The target is a DUF357 domain-containing protein.

Target sequence: MNQRERIEKDLTMFEERLEKIDLSRASKIVFIAVAMAKQYHSDAKYYLEKKDYFTAFGCINYAHGLLDAHLKIKNKKEKKKKG

Starting nanobody, numbered sequentially along its chain: EVQLVESGGGLVQAGDSLRLSCTASGRSLIIYDVAWFRQAPGKEREFVSVIDQLAGTTDYADSVRGRFSISADSAKNTVYLQMNSLKPEDTAVYYCAVGRDLHPYFRHRLSEYQHWGQGTQVTVSS

Computed backbone of the complex, before any changes:
């Protein structure tokens, strides 16, 4: 998988992950994080278009990281309730 | 699967105002870039305006800047285009469309929008 293909896969994965987040009950902090993640996803597409793969990869990794932080916190709370 | 329905078009005179609505069903619009495009007879479909509700940002084509205003009502899952000081050159079918996380560099491109409404006719007589 070349650099463009890897970045395109990560871009698509971000969209799929975002659609699974229920924003109707999200806190203000979650809204802010999602807005930031969406901005970095947008930037990654821009840099991919410009063939700046290093910057594009950095942007999309950061976007996923913002989602990971919220999902990690949510999953930890859910495990506590079941445990 | 999001479905988009435009409304509010009609026949008006130059200088009048109209407000177009784009209401979505199936999914919330809050995660999408929502844009208006228009197509005049014999011309290519062109960008008019876009809103990103989460970021709170908007953009406009130069030909409508200062006259048109885009806004959203998330509770109604609806995006509006307020069109003031209408000119005969604004005569077109107006379409709403959704895209995802569009950098300003891309927002004018038709290919970046995945779902489209069926359009509403706006006719401005002199």
């Amino acid at each position: 998988m070349n650099q463009r293909e890897r970045i395109e896969k990560d871009l698509t994965m971000f969209e799929e992950r975002l659609e699974k987040i229920d924003l109707s009950r999200a806190s203000k902090i979650v809204f802010i994080a999602v807005a930031m993640a969406k901005q970095y996803h947008s930037d990654a597409k821009y840099y991919l278009e410009k063939k700046d793969y290093f910057t594009a990869f950095g942007c999309i990794n950061y976007a996923h990281g913002l989602l990971d932080a919220h999902l990690k916190i949510k999953n930890k709370k859910e495990k506590k309730k079941k445990g | 699967e999001v479905q988009l329905v435009e409304s509010g078009g009609g026949l008006v005179q130059a200088g009048d105002s109209l407000r177009l609505s784009c209401t979505a069903s199936g999914r919330s619009l809050i995660i999408y870039d929502v844009a208006w495009f228009r197509q005049a007879p014999g011309k290519e479909r062109e960008f008019v305006s876009v809103i990103d509700q989460l970021a709170g940002t908007t953009d406009y084509a130069d030909s409508v800047r200062g006259r048109f205003s885009i806004s959203a009502d998330s509770a109604k899952n609806t995006v509006y285009l307020q069109m003031n000081s209408l000119k005969p050159e604004d005569t077109a079918v107006y379409y709403c469309a959704v895209g995802r996380d569009l950098h300003p560099y891309f927002r004018h491109r038709l290919s970046e929008y995945q779902h489209w409404g069926q359009g509403t006719q706006v006719t401005v007589s002199s």

All structures and binding changes described here are computer predictions, and none was measured in the lab.

What happens when the binder's CDR3 changes from H to L at position 103, where the histidine packs against the target's Y46? The result is a large predicted loss, and the candidate has no reliable binding pose. Leucine has neither a flat ring nor polar nitrogens, and either may matter beside the tyrosine.

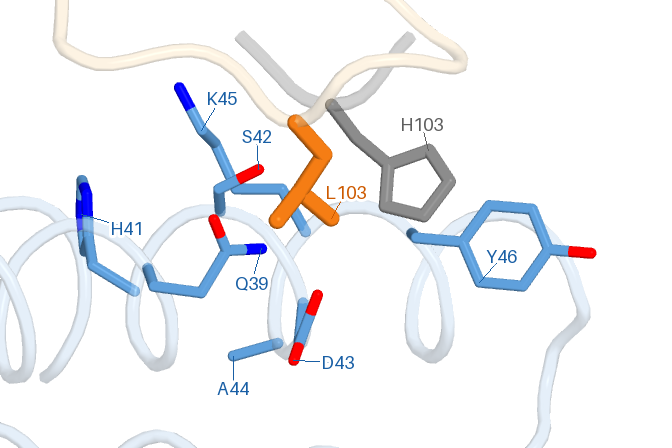
H to L at position 103, overlaid on the earlier pose near S42, K45 and Y46, with the old side chain gray, the new one orange and target residues blue. In every panel, a dashed line is a polar contact in that particular model; the text follows the consensus of the predictions, so the two can differ.

How does a candidate fare with I to Q at position 31, D to E at position 101 and F to W at position 106? The binder's I31 rests on the target's L18 and E19 and makes a backbone hydrogen bond to K38. Its D101 contacts target residues H41, S42 and K45 and forms a salt bridge with K38, while its F106 lies against K45, Y46 and E49. Predicted binding falls sharply, and no convincing complex forms. Added polarity at 31 or added size at the other positions could be responsible, but the effects cannot be separated.

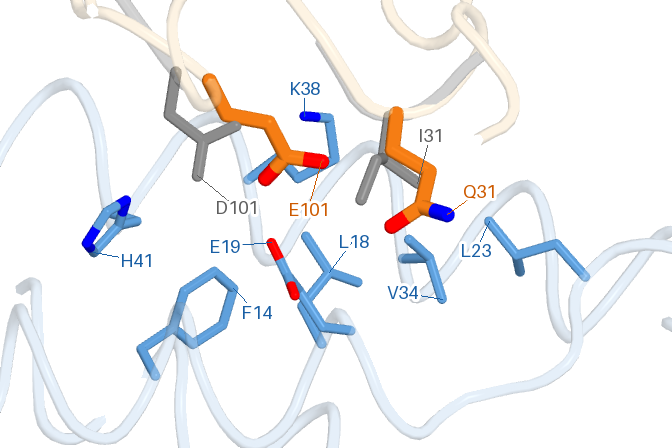
I to Q at position 31 and D to E at position 101, overlaid on the earlier pose near the target's L18, E19, K38 and H41.

What about D to G at position 33, a CDR1 residue with no steady contact with the target? This brings a large predicted loss and leaves the pose uncertain. The contacts do not explain it.

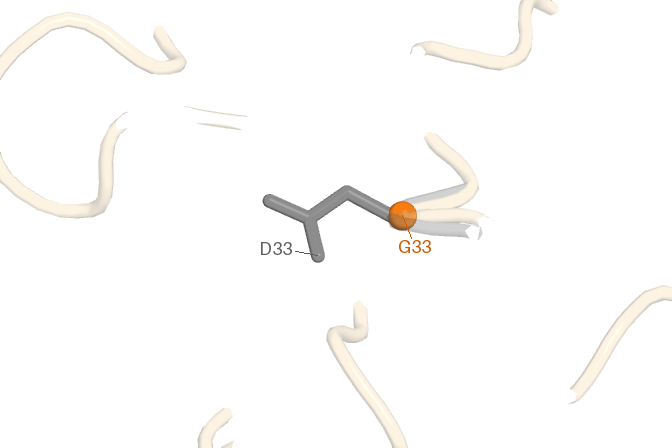
D to G at position 33, overlaid on the earlier pose, with no target residue near enough to draw.

In CDR2, the binder's L54 packs against the target's F31 and K38. What follows from L to I at position 54? A large predicted gain makes this the best design so far. Isoleucine keeps those partners and also reaches the target's V34 and A35, while the binder's D52 gains a salt bridge with K38. Isoleucine branches closer to the backbone than leucine, which probably suits the shape of this hydrophobic helix surface.

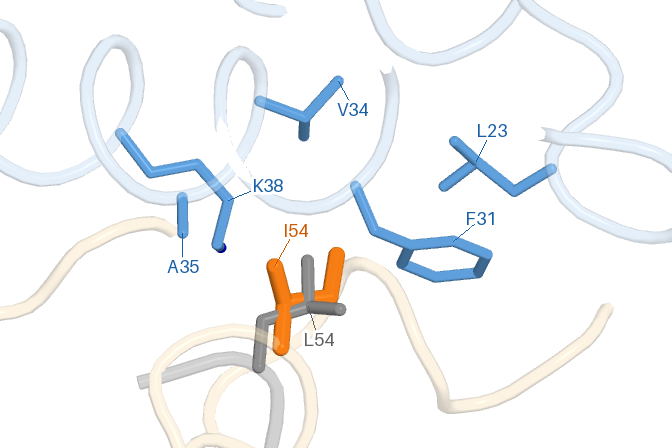
L to I at position 54, with the target's L23, F31, V34, A35 and K38.

With I54 carried forward, what comes of R to F at position 100, D to N at position 101 and L to T at position 102? The binder's R100 contacts the target's E15 and K45 and forms a salt bridge with E19. Its D101 pairs with the target's K38 and touches H41 and S42, and its L102 only grazes S42 and K45. Together the changes give a predicted gain, and all enter the best design so far. F100 settles against the target's F14, E15, L18 and H41. N101 gives up the salt bridge but hydrogen bonds to H41 and the K38 backbone, while T102 remains peripheral. The binder's E112 also gains a salt bridge with the target's K45. Covering nonpolar surface with a ring may outweigh the lost charge pairs, though no change can be credited alone.

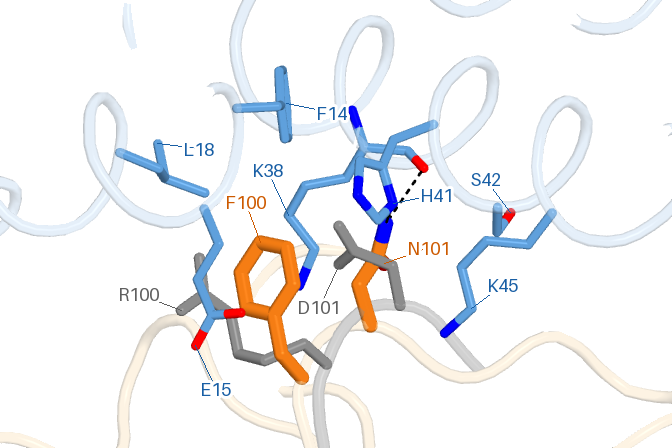
R to F at position 100 and D to N at position 101, with the target's F14, E15, L18, K38 and H41.

What does H to L at position 103 do in this design, where the histidine sits against the target's S42 and Y46? The predicted loss is again large. Leucine touches the target's K45 instead, and the binder's Y105 loses hold of Y46 and K50. The histidine probably helps position this stretch of CDR3.

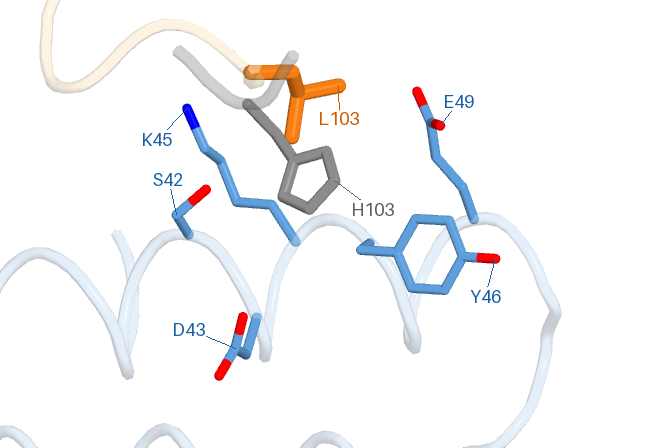
H to L at position 103, with the target's S42, K45, Y46 and E49.

The binder's D52 forms a salt bridge with the target's K38. How does D to S at position 52 turn out? It causes a large predicted loss, with no dependable pose. Serine is shorter and uncharged, so the likely cause is the missing charge partner for the lysine.

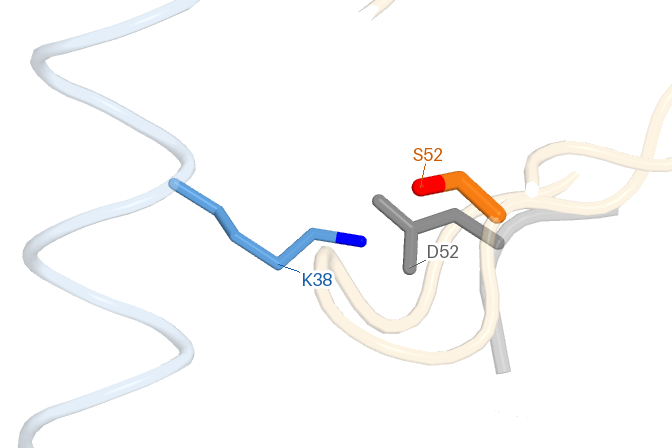
D to S at position 52, overlaid on the earlier pose beside the target's K38.

What is the effect of I to V at position 30 with F to N at position 100? The binder's I30 packs on the target's F31, and its F100 covers F14, E15, L18 and H41. The candidate suffers a large predicted loss. V30 merely brushes the target's L23, and N100 makes only faint contact. Both changes remove nonpolar bulk, which plausibly loosens the fit, but their shares are unknown.

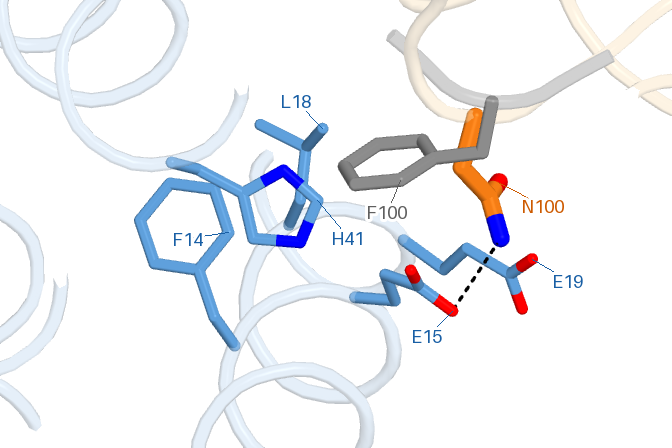
F to N at position 100, with the target's F14, E15, L18, E19 and H41.

And F to L at position 100 alone, replacing that same ring against the target's F14, E15, L18 and H41? This is a predicted loss. Leucine packs on E15, L18 and E19 but misses F14 and H41, and the binder's I54 slips off the target's V34 and K38. Hydrophobicity alone seems insufficient here, and the broad aromatic ring probably fills the site better.

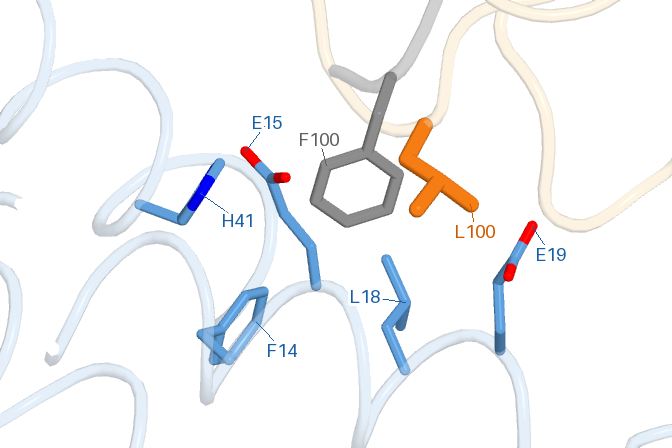
F to L at position 100, with the target's F14, E15, L18, E19 and H41.

What results from I to G at position 30, D to Y at position 33 and F to D at position 100? The binder's I30 leans on the target's F31, its D33 just reaches K38, and its F100 occupies the patch around L18. There is a large predicted loss, and the model cannot place the binder with confidence. Glycine removes a packing side chain, tyrosine adds bulk, and aspartate would bring negative charge near the target's E15 and E19. Any of these could contribute.

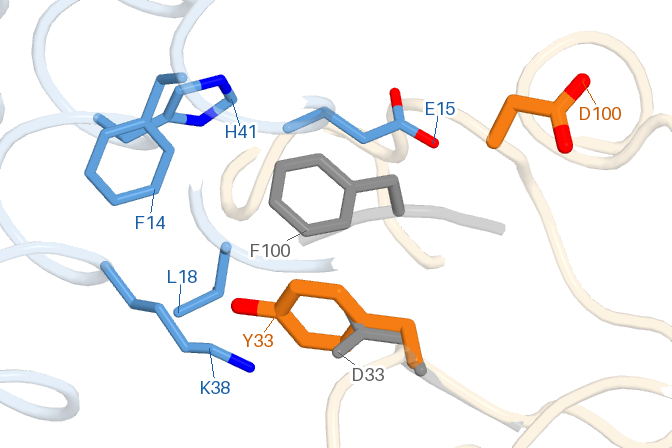
D to Y at position 33 and F to D at position 100, overlaid on the earlier pose near the target's E15, L18, K38 and H41.

How do N to L at position 101 and Y to H at position 105 work together? The binder's N101 hydrogen bonds to the target's K38, H41 and K45, while its Y105 packs on Y46 and K50 and hydrogen bonds to the latter. The pair produces a predicted loss. L101 only skims the target's S42 and K45, whereas H105 stays on Y46 and bonds to E49. Leucine's side chain cannot hydrogen bond, making it the likelier cause, though this candidate does not isolate it.

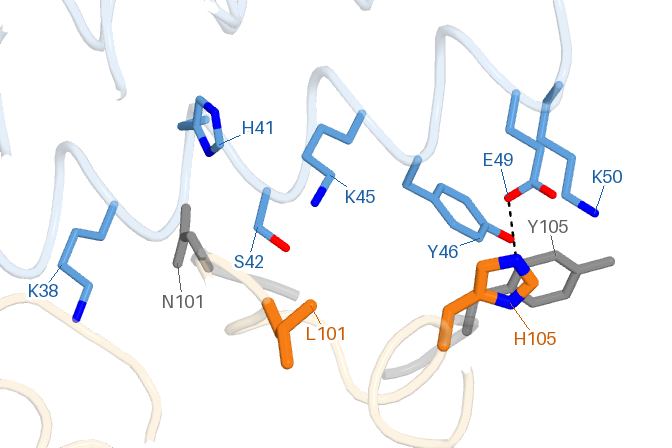
N to L at position 101 and Y to H at position 105, with the target's K38, H41, Y46, E49 and K50.

What if the changes are H to Y at position 103, Y to H at position 105 and E to Q at position 112? The binder's H103 contacts the target's S42 and Y46, its Y105 contacts Y46 and K50, and its E112 forms a salt bridge with K45. A large predicted loss follows. Y103 adds a hydrogen bond to the target's D43, H105 moves to E49, and Q112 keeps only a hydrogen bond to K45. The binder's I54 also loses the target's V34 and K38. The larger ring at 103 or the missing charge at 112 may cost more than the new bonds return.

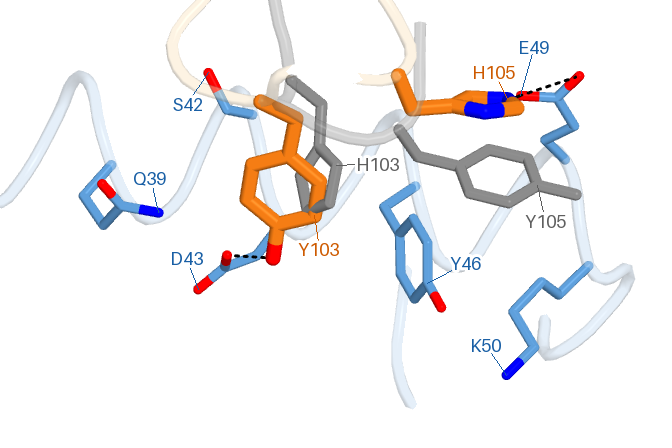
H to Y at position 103 and Y to H at position 105, with the target's S42, D43, Y46, E49 and K50.

What does Y to H at position 105 do by itself, replacing the tyrosine against the target's Y46 and K50? Predicted binding is essentially unchanged, and the best design so far stays as it is. Histidine still packs on Y46, so the K50 contact appears dispensable. This points to the accompanying changes as the source of the losses in the previous two candidates.

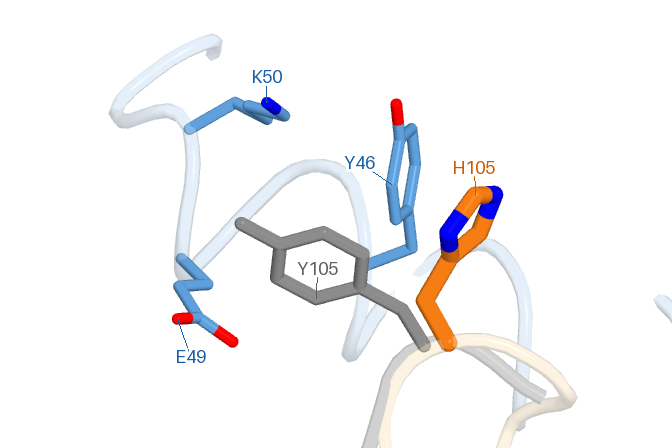
Y to H at position 105, with the target's Y46, E49 and K50.

Where do I to L at position 31, N to H at position 101 and T to P at position 102 lead? The binder's I31 contacts the target's L18, E19 and K38, its N101 bonds to K38, H41 and K45, and its T102 lightly touches S42 and K45. They lead to a large predicted loss, with no settled pose. Proline could distort the loop, histidine could crowd the site, or leucine could fit poorly, and the result does not distinguish among these.

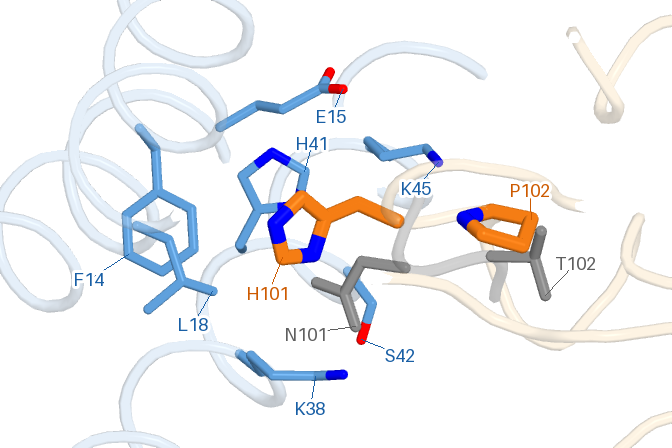
N to H at position 101 and T to P at position 102, overlaid on the earlier pose near the target's K38, H41, S42 and K45.

How does D to G at position 33 fare alongside Y to R at position 105? The binder's D33 makes only glancing contact with the target's K38, and its Y105 lies on Y46 and K50. The combination yields a predicted gain and becomes the best design so far. G33 remains marginal, and R105 packs on the target's Y46. The binder's R27 trades its salt bridge with the target's E19 for hydrogen bonds to the L18 and E19 backbone. These contacts do not clearly explain the gain, and neither change can claim it alone. Since G33 fared badly in the starting design, its effect seems to depend on the surrounding sequence.

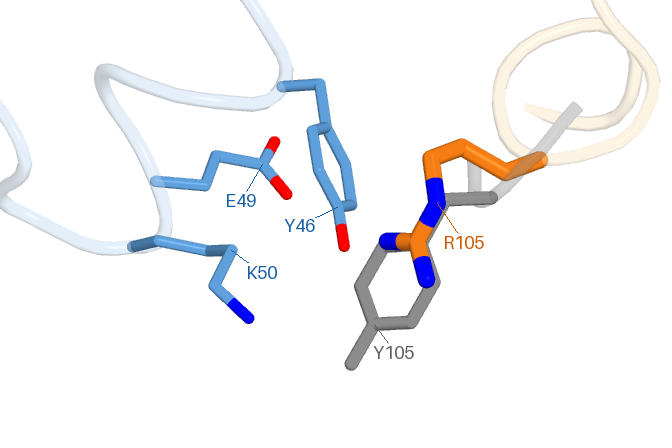
Y to R at position 105, with the target's Y46, E49 and K50.

With G33 and R105 kept, what comes of I to E at position 31, R to Y at position 109 and E to W at position 112? The binder's I31 packs on the target's L18 and I21. Its R109 forms a salt bridge with E49, and its E112 forms one with K45 while lying near the like-charged E15. The outcome is a large predicted loss without a credible pose. Placing a charge against nonpolar residues and removing the salt bridges are both plausible causes.

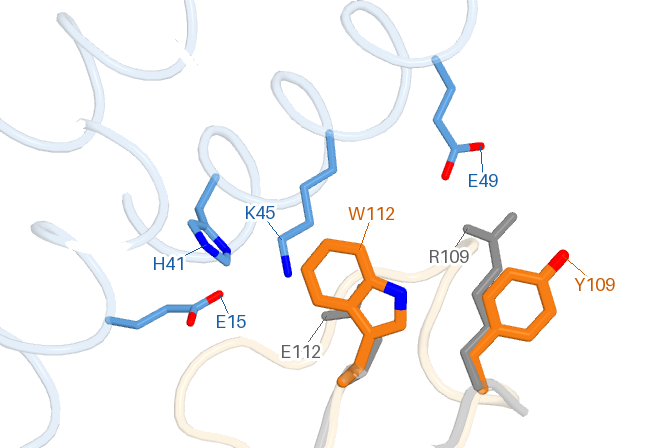
R to Y at position 109 and E to W at position 112, overlaid on the earlier pose near the target's E15, K45 and E49.

The best design overall carries G33, I54, F100, N101, T102 and R105. It shows a large predicted gain over the start and has a confidently modelled interface.

Final sequence: EVQLVESGGGLVQAGDSLRLSCTASGRSLIIYGVAWFRQAPGKEREFVSVIDQIAGTTDYADSVRGRFSISADSAKNTVYLQMNSLKPEDTAVYYCAVGFNTHPRFRHRLSEYQHWGQGTQVTVSS

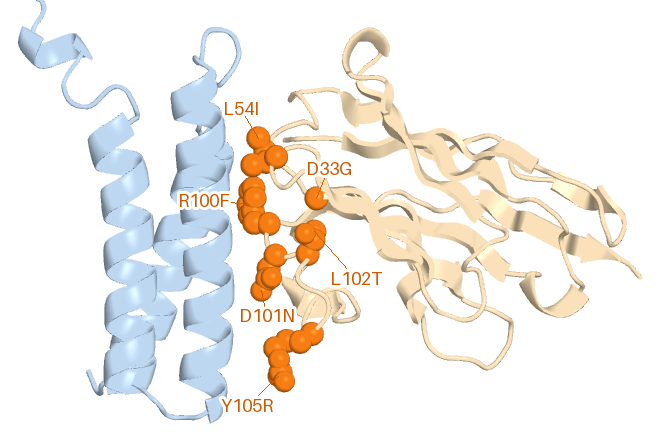
The final complex, with the target pale blue, the binder pale orange and the side chains that differ from the start as orange spheres.

The predictions favor a binder that covers this target's nonpolar helix surfaces and pairs with the charges around them. The clearest preferences are isoleucine at binder position 54, against the target's F31, V34, A35 and K38, and aspartate at 52, opposite K38. At 100, beside the target's E15 and L18, phenylalanine does better than leucine. Histidine is favored at 103, although it shows no direct contact in the final model. Position 105, on the target's Y46, is more forgiving and accommodates tyrosine, histidine or arginine.

Less certain support, drawn from combined changes, favors isoleucine at binder positions 30 and 31, a small hydrogen-bonding residue at 101, and phenylalanine at 106 against the target's K45, Y46 and E49. The same holds for arginine at 109 opposite the target's E49 and glutamate at 112 opposite its K45. The predictions argue against removing the charge at 52 or using leucine at 103 and, more tentatively, against small polar residues at 100 or polar ones at 31.